An arginine on a target helix sits at the heart of this binding site, between a nonpolar patch of leucine, proline and methionine and a polar edge of glutamine and lysine. The target is a transcriptional regulator HTH-type FeoC domain-containing protein from Sutterellaceae, possibly one domain of it.

Target sequence: MASLIELRDYVKSKGSISLIEMANEFRTPKELLEPMMERLVQKGQIETWVPKVMHSPCCSDGKSCGCGGEEKPVRYYRWVE

Starting minibinder, 87 residues: PSPAFRRLLERIADDLKKFPGPAVRMVIELIRVYIYDDATPVSGMTIYRQLRTMMRYVAKHNSPEAGRLIDRYLPELERVAIEADHQ

This is the structural model for those sequences.
């Protein structure tokens, strides 16, 4: 179970982190995590943003790259002070 | 929050204690944060939307009894949140 204090302290230790990585670390669905993280944002203890998604036509490294795919935006959090 | 909103949140938290699971405990934790932590006030509708998301997750993944309780409380929580925001 993830408490607000545990979530806050983990963001502080990482400096910044994605919602997906938080969900994996705490083994908690994003539907439960996101409201908890939002309370920390409301209190000004962390910030949140969604980075711009860049299209990558293909990797120069060859066949493992998916051509024509579009990356989904991922929400990030970062520690304030 | 308003006195009526706080009382409803207290009732919801008390009734949810009967159900097991980490998701229920997280819902109760956030409810209690809104009951007791006034440092950064937010609108009643903001509280409602955040709790709705978590409570819907619980209703989908817990017992039918928890689901029925949550389905009964969500409309009441919305109504009280709207009333709180008008005054």
């Amino acid at each position: 179970m993830a408490s607000l204090i545990e979530l806050r302290d983990y963001v502080k230790s990482k400096g910044s982190i994605s919602l997906i990585e938080m969900a994996n670390e705490f083994r908690t669905p994003k539907e439960l995590l996101e409201p908890m993280m939002e309370r920390l944002v409301q209190k000004g203890q962390i910030e949140t943003w969604v980075p711009k998604v860049m299209h990558s036509p293909c990797c120069s490294d060859g066949k493992s790259c998916g051509c024509g795919g579009e990356e989904k935006p991922v929400r990030y959090y970062r520690w304030v002070e | 929050p308003s006195p009526a909103f706080r009382r409803l949140l207290e009732r919801i938290a008390d009734d949810l204690k009967k159900f097991p699971g980490p998701a229920v405990r997280m819902v109760i934790e956030l409810i209690r944060v809104y009951i007791y932590d006034d440092a950064t006030p937010v609108s009643g509708m903001t509280i409602y939307r955040q709790l709705r998301t978590m409570m819907r997750y619980v209703a989908k993944h817990n017992s039918p009894e928890a689901g029925r309780l949550i389905d009964r409380y969500l409309p009441e929580l919305e109504r009280v949140a709207i009333e709180a925001d008008h005054q």

All structures and changes in binding here come from computation, and no measurement confirms them.

The binder meets the target with its second helix, its third helix and the loop between them. Its Leu30, Val33 and Tyr34 surround that arginine, target Arg39, while its Met26, Met54 and Tyr57 cover target Leu32. Mutated residues always belong to the binder, and each variant is made from and compared with the working design, the best so far.

## Variant 1

What happens with lysine in place of Glu29 and phenylalanine in place of Asp37?

Prediction: Computed binding goes down sharply, and no reliable pose emerges. Glu29 ordinarily hydrogen-bonds to the backbone of target Leu4, and Asp37 forms a salt bridge with target Lys43. Neither new side chain can play the same role, though their separate costs are unknown.

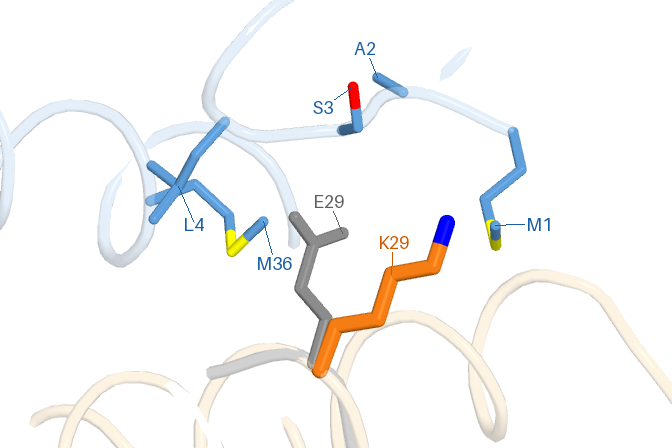
Lysine in place of Glu29, overlaid on the earlier pose near target Ser3, Leu4 and Met36, with the old side chain gray, the new one orange and target residues blue. Throughout, dashed lines are the polar contacts of just the one model drawn; the text follows the consensus of the predictions, so the two can differ.

## Variant 2

How does the binder fare with lysine in place of Leu30, asparagine in place of Tyr34 and histidine in place of Tyr57?

Prediction: It is far inferior by the score and cannot be placed with confidence. Leu30 normally lies against target Pro35, Met36 and Arg39. Lysine would bring positive charge to a largely nonpolar spot beside an arginine, while both tyrosine replacements offer less surface.

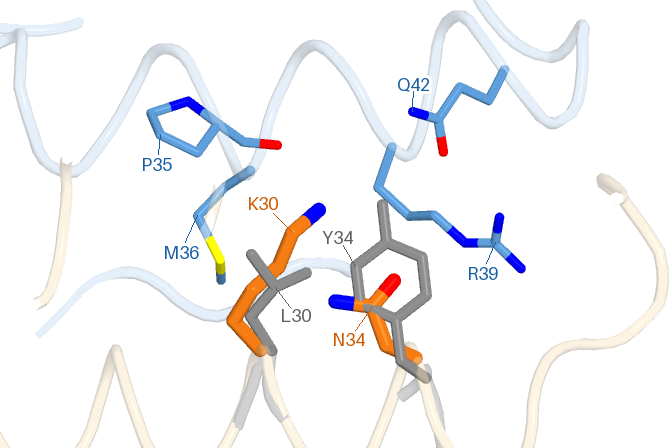
Lysine in place of Leu30 and asparagine in place of Tyr34, overlaid on the earlier pose near target Pro35, Met36, Arg39 and Gln42.

## Variant 3

What follows from leucine in place of Ala23, lysine in place of Glu29 and methionine in place of Tyr34?

Prediction: Computed binding drops steeply, leaving the pose uncertain. The hydrogen bonds from Glu29 to target Leu4 and from Tyr34 to target Gln42 are probably lost, and leucine may crowd target Leu32 where alanine fits.

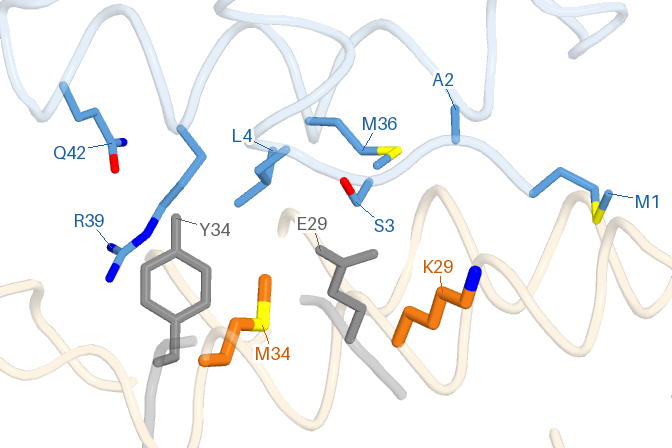
Lysine in place of Glu29 and methionine in place of Tyr34, with target Leu4, Met36, Arg39 and Gln42.

## Variant 4

What about methionine in place of Arg25, glutamine in place of Glu29 and arginine in place of Gln50?

Prediction: The variant is much inferior by the score, and its contacts are unresolved. In the working design, Arg25 touches target Met1, and Gln50 rests on target Pro35 and Glu38. Losing the charge at 29 or adding bulk at 50 could be responsible.

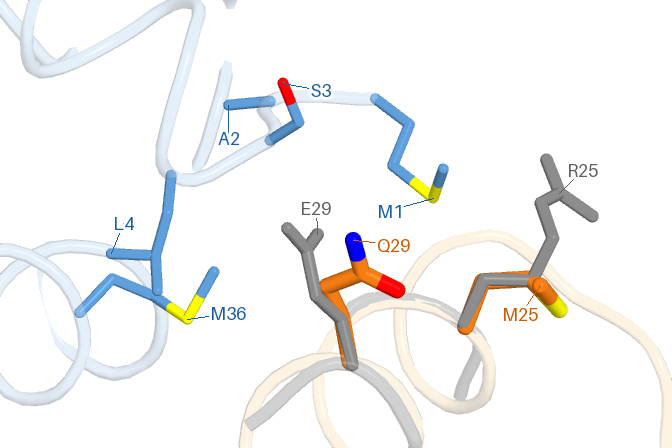
Glutamine in place of Glu29 and methionine in place of Arg25, overlaid on the earlier pose near target Met1, Ser3 and Leu4.

## Variant 5

Which way does binding move with tryptophan in place of Tyr34 and isoleucine in place of Met54?

Prediction: Computed binding goes far down, with no dependable pose. Flexible Met54 fits among target Leu32, Pro35 and Met36, where branched isoleucine may sit poorly. Tryptophan is also bulkier than tyrosine and lacks its hydroxyl.

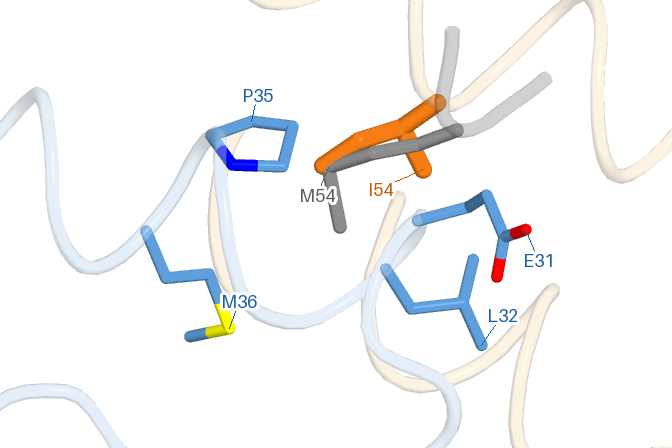
Isoleucine in place of Met54, beside target Glu31, Leu32, Pro35 and Met36.

## Variant 6

What comes of phenylalanine in place of Leu30, alanine in place of Val33 and leucine in place of Tyr57?

Prediction: The result is far inferior by the score. Binder positions 30, 33 and 34 all lose their packing against target Arg39, and Tyr34 loses its hydrogen bond to target Gln42. Leu57 reaches target Leu32 but not Pro29 or Glu31. New contacts, such as binder Met26 with target Leu33, apparently cannot compensate.

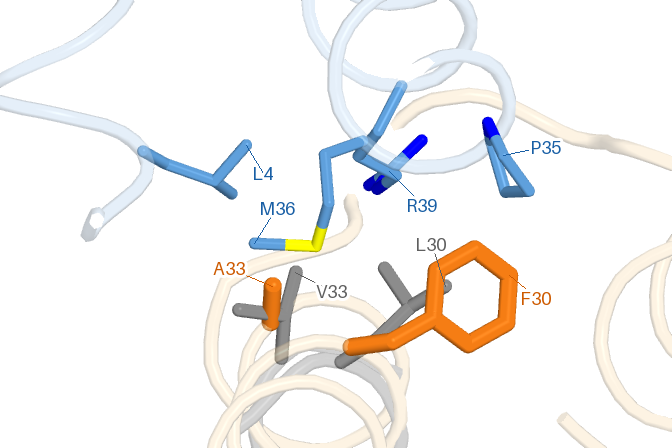
Phenylalanine in place of Leu30 and alanine in place of Val33, with target Leu4, Pro35, Met36 and Arg39.

## Variant 7

What if the loop carries glutamine in place of Asp37, glutamine in place of Thr40 and histidine in place of Val42?

Prediction: Computed binding falls heavily, and the binder's placement is unclear. Asp37 and Thr40 normally hold target Arg39 through backbone hydrogen bonds. Larger side chains may reshape this loop, and glutamine cannot keep the salt bridge to target Lys43.

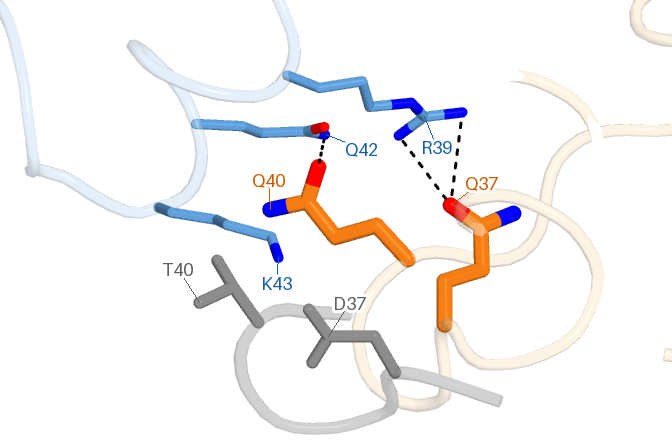
Glutamine in place of both Asp37 and Thr40, near target Arg39, Gln42 and Lys43.

## Variant 8

How does the binder fare with isoleucine in place of Val58, leucine in place of Tyr73 and asparagine in place of His86?

Prediction: Computed binding goes up, and this becomes the working design. These positions in the third and fourth helices have no steady contact with the target before or after, so contacts do not explain the gain. Better packing within the binder is one possibility.

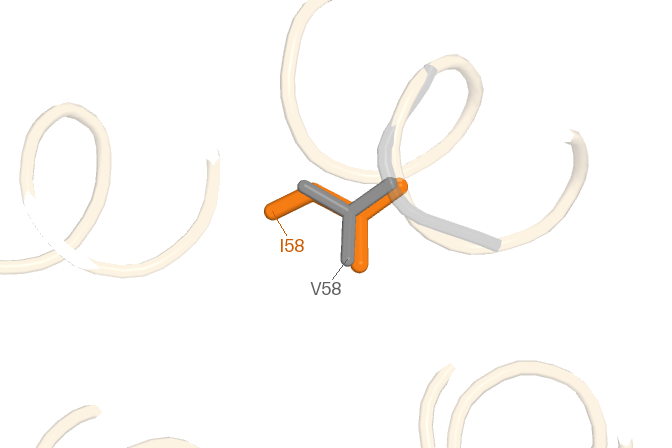
Isoleucine in place of Val58, with no target residue close enough to draw.

## Variant 9

What happens with valine in place of Met26, isoleucine in place of Leu30 and glutamine in place of Thr40?

Prediction: The variant is far inferior by the score and has no trustworthy pose. Met26 stretches across target Thr28, Leu32 and Met36, a span probably beyond valine. The other mutations may disturb the fit around target Arg39.

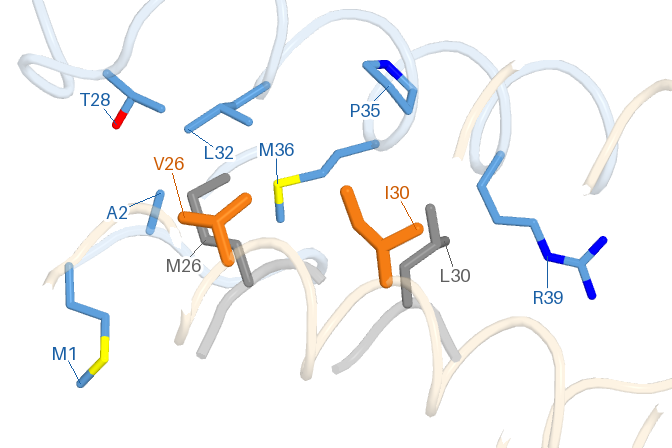
Valine in place of Met26 and isoleucine in place of Leu30, with target Thr28, Leu32, Met36 and Arg39.

## Variant 10

What about glutamine in place of Thr40, glutamate in place of Val42 and glutamine in place of Thr46?

Prediction: Computed binding goes down greatly. Glu42 gains a hydrogen bond to target Gln42, and position 46 still only grazes the target. However, binder positions 37 and 40 both lose their backbone hydrogen bonds to target Arg39, which suggests that the loop's hold matters more than the added bond.

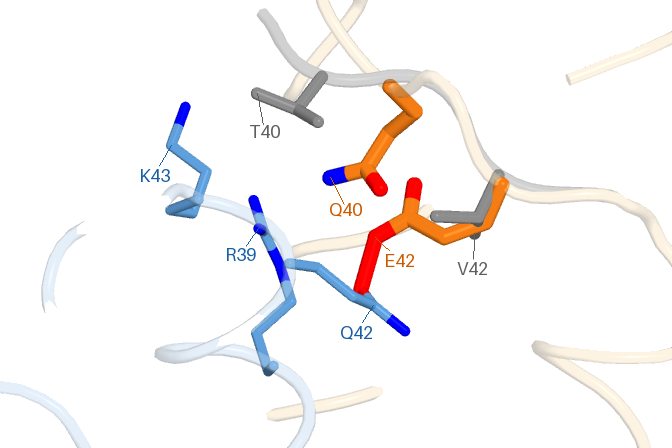
Glutamine in place of Thr40 and glutamate in place of Val42, near target Arg39, Gln42 and Lys43.

## Variant 11

What follows from leucine in place of Glu29, glutamate in place of Gln50 and lysine in place of Thr53?

Prediction: By the score this is much inferior, and the pose is unsettled. Leucine's side chain cannot hydrogen-bond to target Leu4, and Glu50 may repel target Glu38. Lysine might attract target Glu31, which Thr53 touches, but any benefit is hidden.

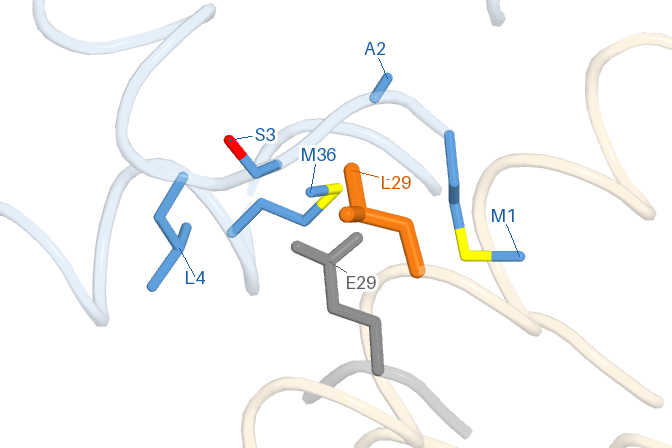
Leucine in place of Glu29, beside target Ser3, Leu4 and Met36.

## Variant 12

Which way does binding move with arginine in place of Tyr34 and histidine in place of Tyr57?

Prediction: Computed binding goes sharply down, without a reliable pose. Arg34 would face the like charge of target Arg39, and histidine may cover target Pro29, Glu31 and Leu32 less well than tyrosine does.

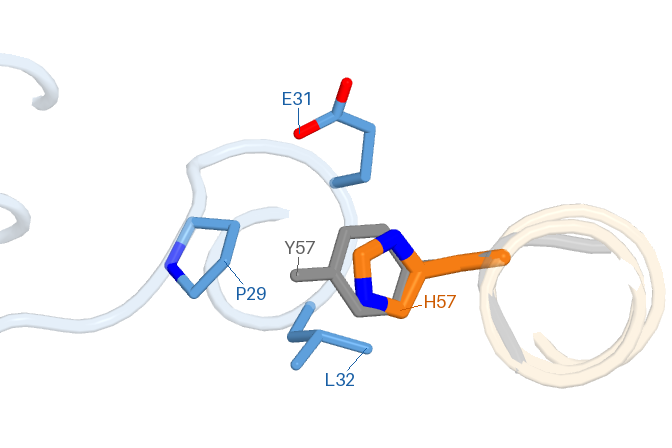
Histidine in place of Tyr57, overlaid on the earlier pose near target Pro29, Glu31 and Leu32.

## Variant 13

What comes of leucine in place of Tyr34 and phenylalanine in place of Tyr57?

Prediction: The variant is inferior by the score. Phe57 keeps the tyrosine's contacts, while Leu34 still touches target Arg39 but loses the hydrogen bond to target Gln42. Binder Thr40 also lets go of target Arg39 and Lys43, and binder Pro22 of target Met1. New hydrogen bonds from binder Gln50 to target Pro35 and Gln42 seem insufficient to offset this.

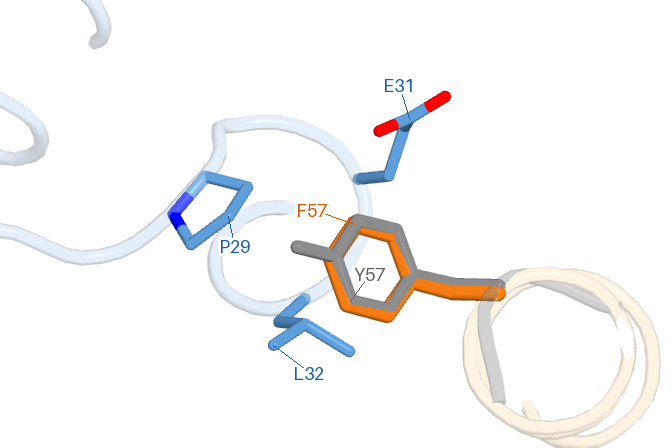
Phenylalanine in place of Tyr57, beside target Pro29, Glu31 and Leu32.

## Variant 14

What if the third helix carries glycine in place of Thr46 and glutamate in place of Gln50?

Prediction: Computed binding drops a long way, and the new contacts are uncertain. Thr46 only brushes target Gln42, so glycine may act by loosening the helix. Glu50 again puts negative charge near target Glu38.

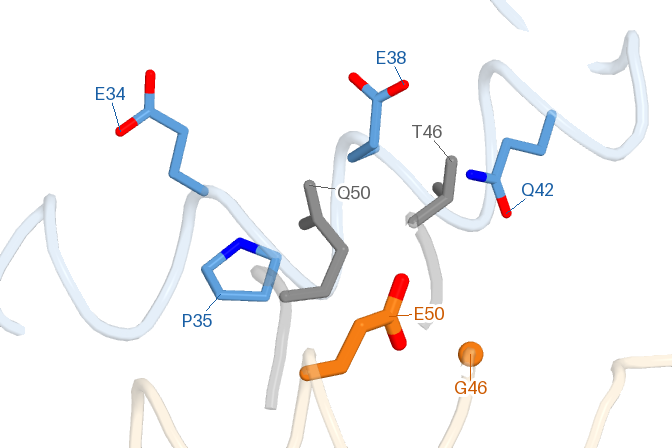
Glutamate in place of Gln50 and glycine in place of Thr46, with target Glu34, Pro35, Glu38 and Gln42.

## Variant 15

What happens with alanine in place of Arg25 and serine in place of Gln50?

Prediction: This variant is superior by the score and becomes the working design. Arg25 has no steady target contact by this stage, and Ala25 just grazes target Met1. Ser50 gives up packing against target Pro35 and Glu38, keeping only a light touch on the proline. Contacts do not explain the gain, though short side chains may be easier to accommodate at the rim.

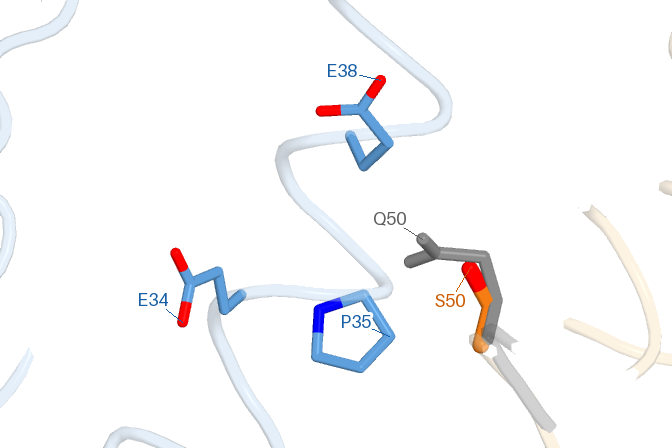
Serine in place of Gln50, near target Glu34, Pro35 and Glu38.

## Variant 16

How does the binder fare with arginine in place of Ala25, glutamine in place of Glu29 and methionine in place of Tyr57?

Prediction: Computed binding goes down steeply, for no reason the contacts reveal. Arg25 leans on target Met1, and Gln29 and Met57 keep their predecessors' partners, including the hydrogen bond to target Leu4. Charge at 29 or a ring at 57 may matter beyond simply touching.

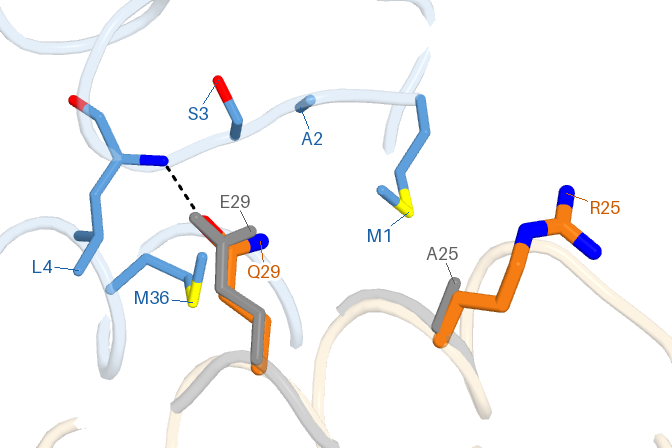
Glutamine in place of Glu29 and arginine in place of Ala25, with target Met1, Ser3, Leu4 and Met36.

## Variant 17

What about serine in place of Asp37 and phenylalanine in place of Tyr57?

Prediction: The pair is far inferior by the score, with no clear placement. Serine cannot form the salt bridge to target Lys43. Since Phe57 keeps its contacts in variant 13, losing Asp37 is the likelier cause, though neither mutation is tested alone.

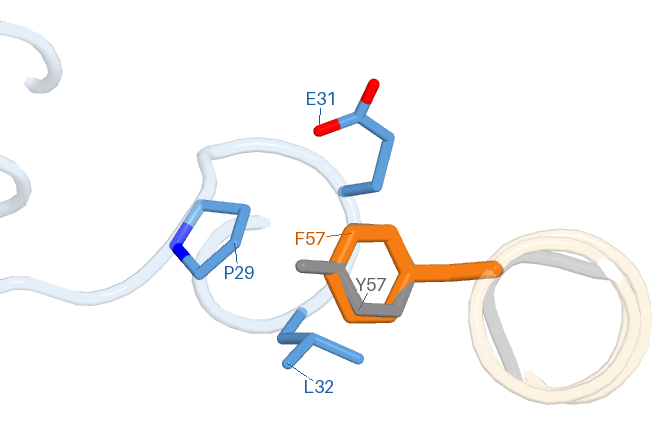
Phenylalanine in place of Tyr57, overlaid on the earlier pose near target Pro29, Glu31 and Leu32.

## Variant 18

What follows from arginine in place of Glu29, leucine in place of Val42 and arginine in place of Thr53?

Prediction: Computed binding falls sharply, and the pose is doubtful. Arginine's side chain cannot accept a hydrogen bond from the backbone of target Leu4. Extra bulk may also hurt where Val42 meets target Gln42 and where Thr53 meets target Glu31 and Pro35.

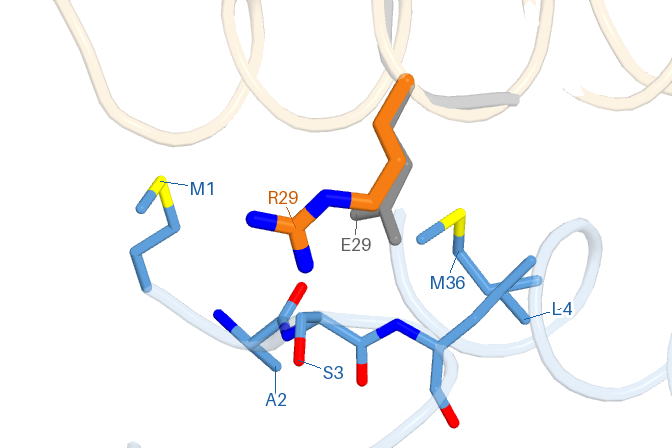
Arginine in place of Glu29, overlaid on the earlier pose near target Ser3, Leu4 and Met36.

## What the predictions favor

The best design is variant 15, far superior to the start by the score. It carries Ala25, Ser50, Ile58, Leu73 and Asn86, and its interface is predicted with confidence.

Final sequence: PSPAFRRLLERIADDLKKFPGPAVAMVIELIRVYIYDDATPVSGMTIYRSLRTMMRYIAKHNSPEAGRLIDRLLPELERVAIEADNQ

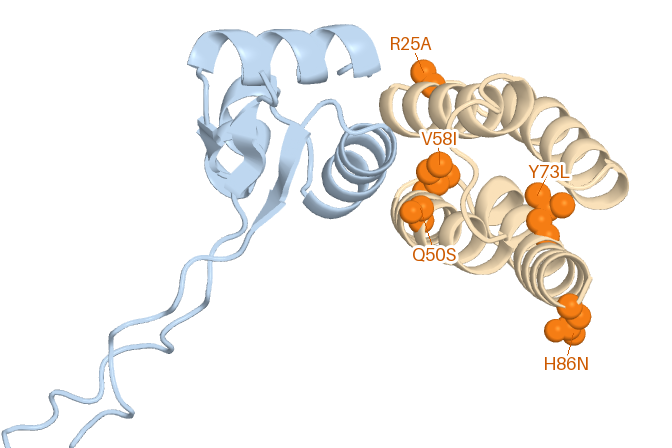
The final complex, with the target pale blue, the binder pale orange and side chains that differ from the start as orange spheres.

Every variant combines mutations, so preferences at single positions are inferences. Over target Leu32, Pro35 and Met36, the predictions favor a nonpolar binder face: flexible methionines at 26 and 54, leucine at 30 and tyrosine at 57. Around target Arg39 they favor packing from binder Leu30, Val33 and Tyr34, with backbone hydrogen bonds from Asp37 and Thr40. Polar links complete the site: binder Glu29 to the backbone of target Leu4, binder Tyr34 to target Gln42, and binder Asp37 to target Lys43.

The predictions disfavor variants that remove either of those acids, shrink the central side chains, enlarge the loop residues, or put like charges beside target Arg39 or Glu38. Computed binding improves when the center stays intact, with small side chains at rim positions 25 and 50 and mutations away from the interface.